Client: The target is interleukin-6 from Macaca thibetana: APVLPGEDSKDVAAPHSQPLTSSERIDKHIRYILDGISALRKETCNRSNMCESSKEALAENNLNLPKMAEKDGCFQSGFNEDTCLVKIITGLLEFEVYLEYLQNRFESSEEQARAVQMSTKALIQFLQKKAKNLDAITTPEPTTNASLLTKLQAQNQWLQDMTTHLILRSFKEFLQSSLRALRQM

The starting nanobody, numbered sequentially along its chain, is: EVQLVESGGGLVQPGGSLRLSCAASGFSENFYFMSWVRQAPGKGLEWVATIAPFGNSKDYVDSVKGRFTISRDNAKKSLYLQMNSLRAEDTAVYYCAASNFFPPYDDDYLDYRGQGTLVTVSS

Consultant: Every structure and outcome here comes from computer prediction, with nothing measured at the bench.

Client: What happens with F102Y in the binder's CDR3, where F102 has a backbone hydrogen bond to target H29?

Consultant: The modelled interface holds level, so the start remains the running best. Y102 keeps that bond and lies against target L20, K28 and H29. Binder P103 loses L20 and K28, however, so the contacts may simply change hands.

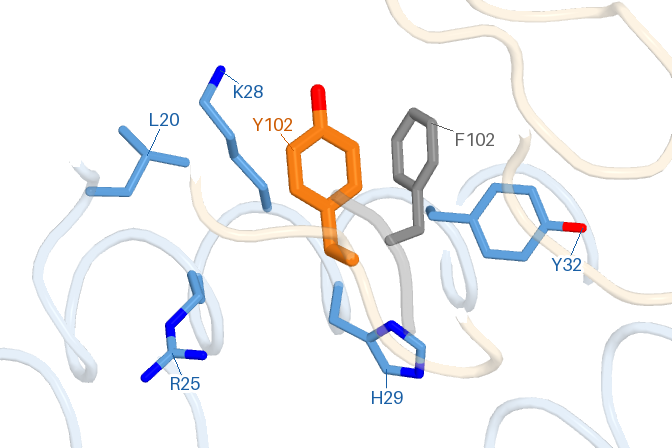
F102Y near target L20, K28 and H29, with the old side chain gray, the new one orange and target residues blue. Throughout, dashed lines are the polar contacts of just the one model drawn; the text follows the consensus of the predictions, so the two can differ.

Client: And F31D in CDR1? The phenylalanine rests on target A115, M118 and S119.

Consultant: There is little change. The binder shifts and D31 forms a salt bridge with target R114, which plausibly offsets the lost hydrophobic contact.

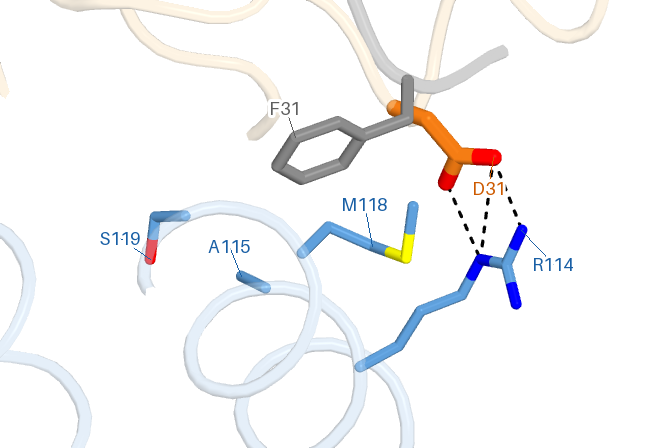
F31D beside target R114, A115, M118 and S119.

Client: How about F54H with P103L? F54 in CDR2 touches target E111 and A115, while P103 in CDR3 meets L20, R25 and K28.

Consultant: This variant is comparable to the running best. H54 hydrogen-bonds to E111 but leaves A115, and L103 retains only R25. A polar gain may balance the reduced packing.

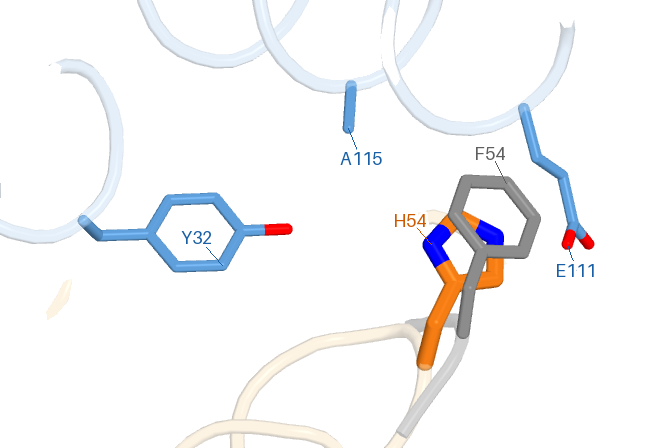
F54H with target Y32, E111 and A115.

Client: What of P104Q with Y105E in CDR3? P104 grazes target R25, and Y105 leans on it.

Consultant: The modelled interface deteriorates. Q104 still only grazes R25, while E105 hydrogen-bonds to the backbone of target L20. The pose moves, and binder F31 loses target A115. Lost aromatic packing or a looser loop could be responsible.

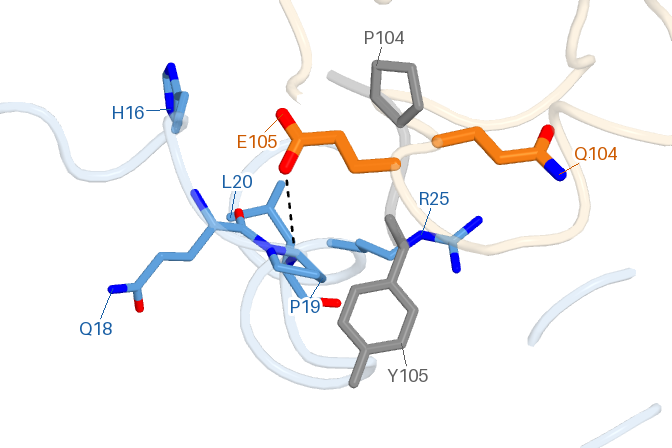
P104Q and Y105E near target P19, L20 and R25, with the old binder overlaid on the new pose.

Client: What does F101S do? This CDR3 ring sits among the target's helical residues R25, I26, H29, A122, L123 and F126.

Consultant: It makes the modelled interface deteriorate sharply. Serine only brushes H29 and A122, and binder F31 and F54 also lose contacts as the pose shifts. The ring probably serves as a hydrophobic anchor that a small polar group cannot replace.

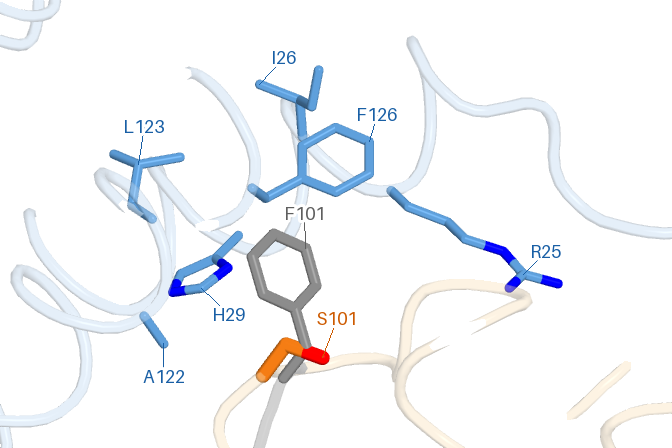
F101S among target R25, I26, H29, A122, L123 and F126.

Client: And S57L with D106E? S57 in CDR2 hardly reaches target Y32, and D106 in CDR3 skims P19.

Consultant: The modelled interface neither improves nor deteriorates appreciably. E106 settles against P19, L57 stays marginal, and binder F102 loses its hydrogen bond to target H29. Gains and losses seem to cancel.

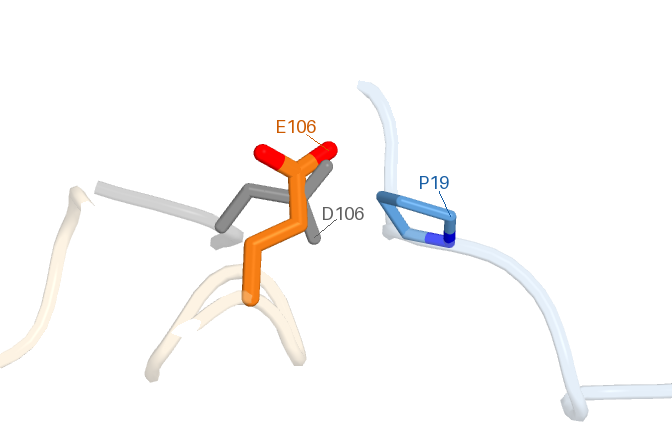
D106E beside target P19, with the old binder overlaid on the new pose.

Client: Suppose P103S accompanies D106N, changing the proline on target L20, R25 and K28 and the aspartate near P19.

Consultant: Again the result is level. S103 hydrogen-bonds to R25, and N106 finds no lasting partner. Neither original side chain appears essential.

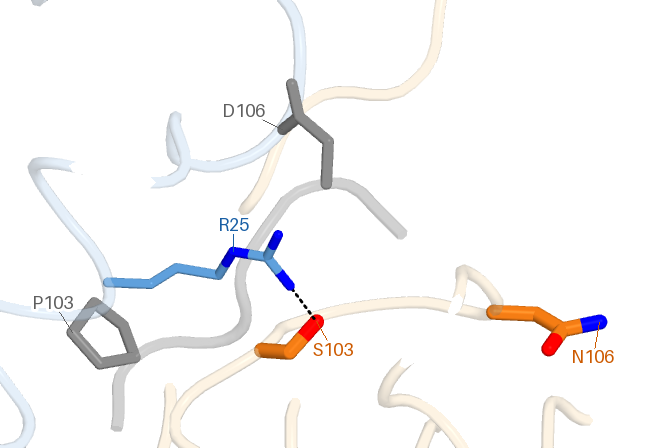
P103S and D106N with target R25, the old binder overlaid on the new pose.

Client: What about F33V with Y105E? F33 in CDR1 lies against target Y32, and Y105 against R25.

Consultant: The modelled interface deteriorates severely, leaving the start as the running best. No reliable pose emerges, so new contacts cannot explain it. Both variants containing Y105E fare poorly, and shrinking F33 may add to the damage, but neither substitution appears alone.

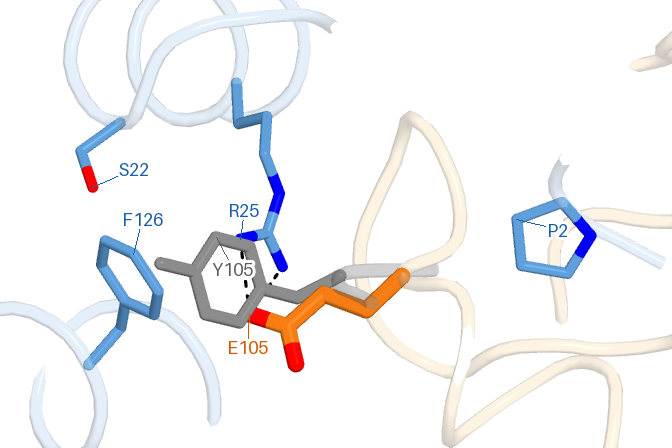
Y105E with target P2, S22, R25 and F126.

Client: How does F102Q with P104G fare? F102 has its backbone bond to target H29, and P104 lightly touches R25.

Consultant: The modelled interface improves, and this becomes the running best. Q102 makes backbone hydrogen bonds to R25 and H29 and nestles against both and K28. G104 bonds backbone to backbone with target L20. Glycine's flexibility may let the loop fit more closely, though the credit belongs to the pair.

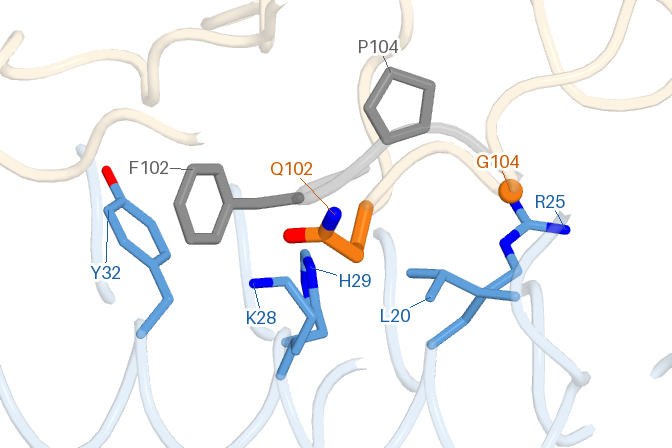
F102Q and P104G near target L20, R25, K28 and H29.

Client: On that background, what does A52L do in CDR2? The alanine touches target Y32.

Consultant: Here the modelled interface deteriorates, so alanine stays. L52 has no stable target contact, and the salt bridge from binder D59 to target K28 disappears. Leucine is probably too bulky and disturbs its neighbours.

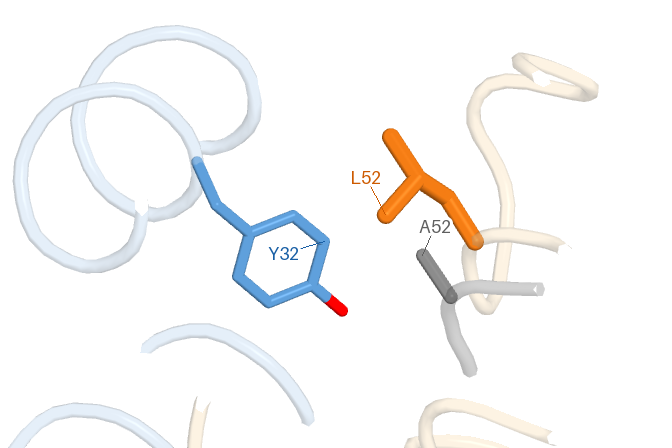
A52L beside target Y32.

Client: And F54L with Y109G? Binder F54 contacts target E111 and A115, while binder Y109 rests on target R25.

Consultant: With these the modelled interface improves, and both are carried forward. L54 keeps E111 and A115 and adds Q112, whereas G109 scarcely reaches R25. Leucine may fit that helix better, but removing the tyrosine could also contribute.

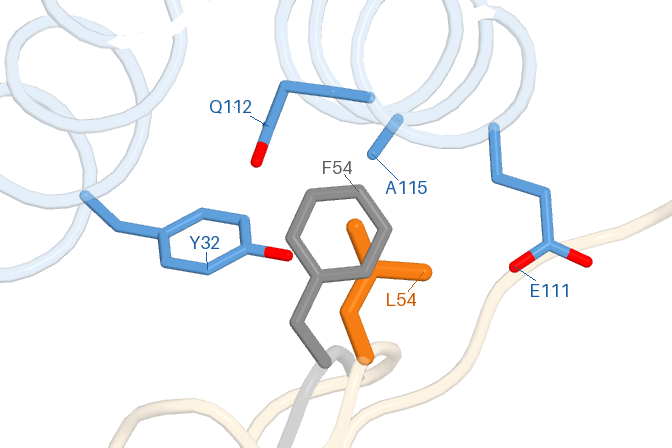
F54L with target Y32, E111, Q112 and A115.

Client: What about A52T, at the alanine against target Y32?

Consultant: The modelled interface improves slightly, making a new running best. T52 stays on Y32, and binder framework residue D62 gains a hydrogen bond to target H16. Threonine may be compact enough to fit where leucine is not.

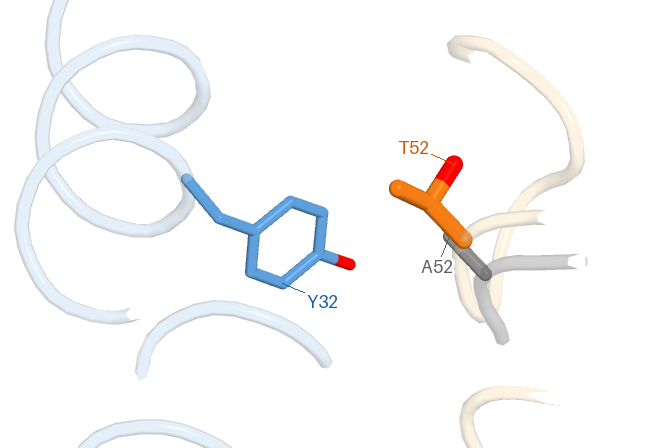
A52T beside target Y32.

Client: How about F31D with L54F? F31 now touches target R114, A115 and M118, and L54 covers E111, Q112 and A115.

Consultant: The modelled interface deteriorates, and neither is kept. D31 forms a salt bridge with R114 and touches M118, and F54 meets the same residues as leucine. Elsewhere, binder D59 loses its salt bridge and D62 trades its H16 bond for one between backbones. Since F31D alone is neutral in the starting design, suspicion falls on L54F, although the background differs.

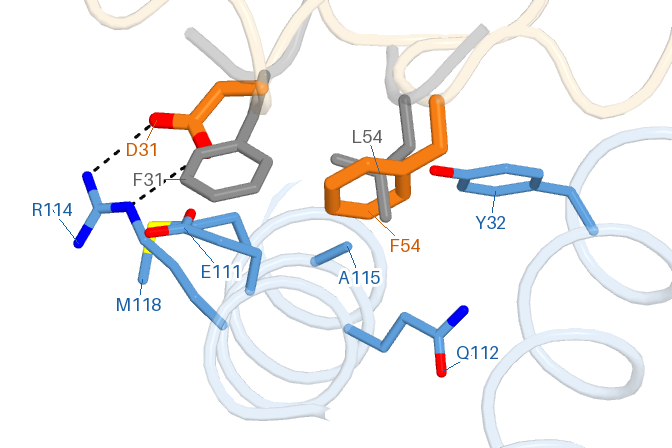
L54F and F31D near target E111, Q112, R114, A115 and M118.

Client: And F31I alone, replacing that ring on target R114, A115 and M118?

Consultant: It makes little difference, so the running best stands. I31 keeps only M118, while binder E29 picks up R114, perhaps compensating.

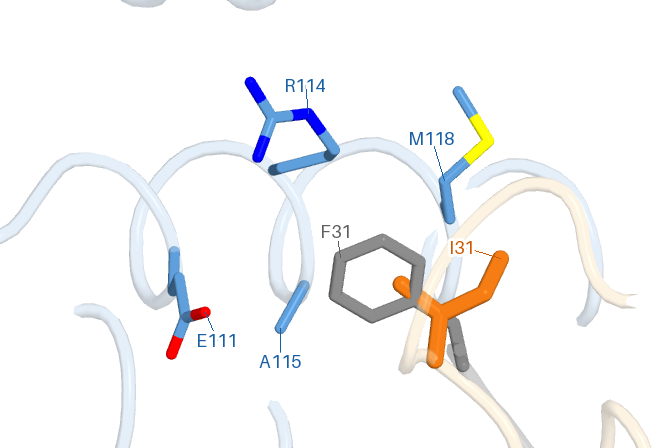
F31I with target E111, R114, A115 and M118.

Client: Which variant is best overall?

Consultant: The one carrying A52T, F54L, F102Q, P104G and Y109G. Its modelled interface improves greatly on the start and is predicted with confidence: EVQLVESGGGLVQPGGSLRLSCAASGFSENFYFMSWVRQAPGKGLEWVATITPLGNSKDYVDSVKGRFTISRDNAKKSLYLQMNSLRAEDTAVYYCAASNFQPGYDDDGLDYRGQGTLVTVSS

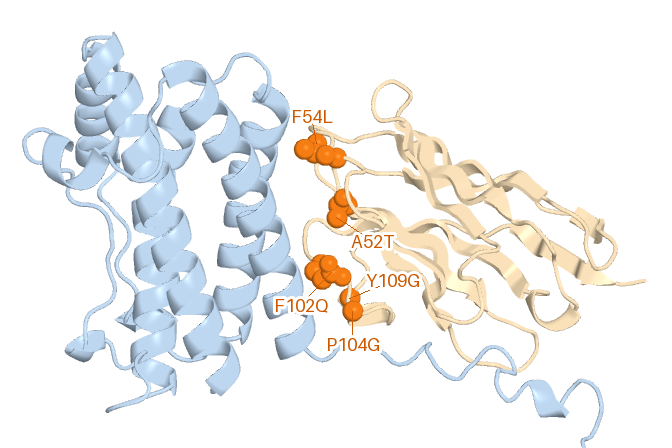
The whole final complex, with the target pale blue, the binder pale orange and side chains that differ from the start as orange spheres.

Client: So what does this target want from a binder?

Consultant: The predictions favor a large hydrophobic ring at binder position 101, seated between the target helices bearing H29 and F126. They also favor Q102 with G104, whose backbones bond to target R25, H29 and L20. Against target Y32 they prefer a compact residue at binder 52, such as threonine, and probably an aromatic at 33. L54, introduced together with G109, suits the target's E111 to A115 stretch, while binder D59 and D62 supply polar links to target K28 and H16.

Binder positions 31, 103 and 106 look more tolerant. The predictions argue against a small polar residue at 101, leucine's bulk at 52, F31D combined with L54F, and Y105E combined with either P104Q or F33V. A new hydrogen bond or salt bridge need not raise predicted affinity when packing is lost in exchange.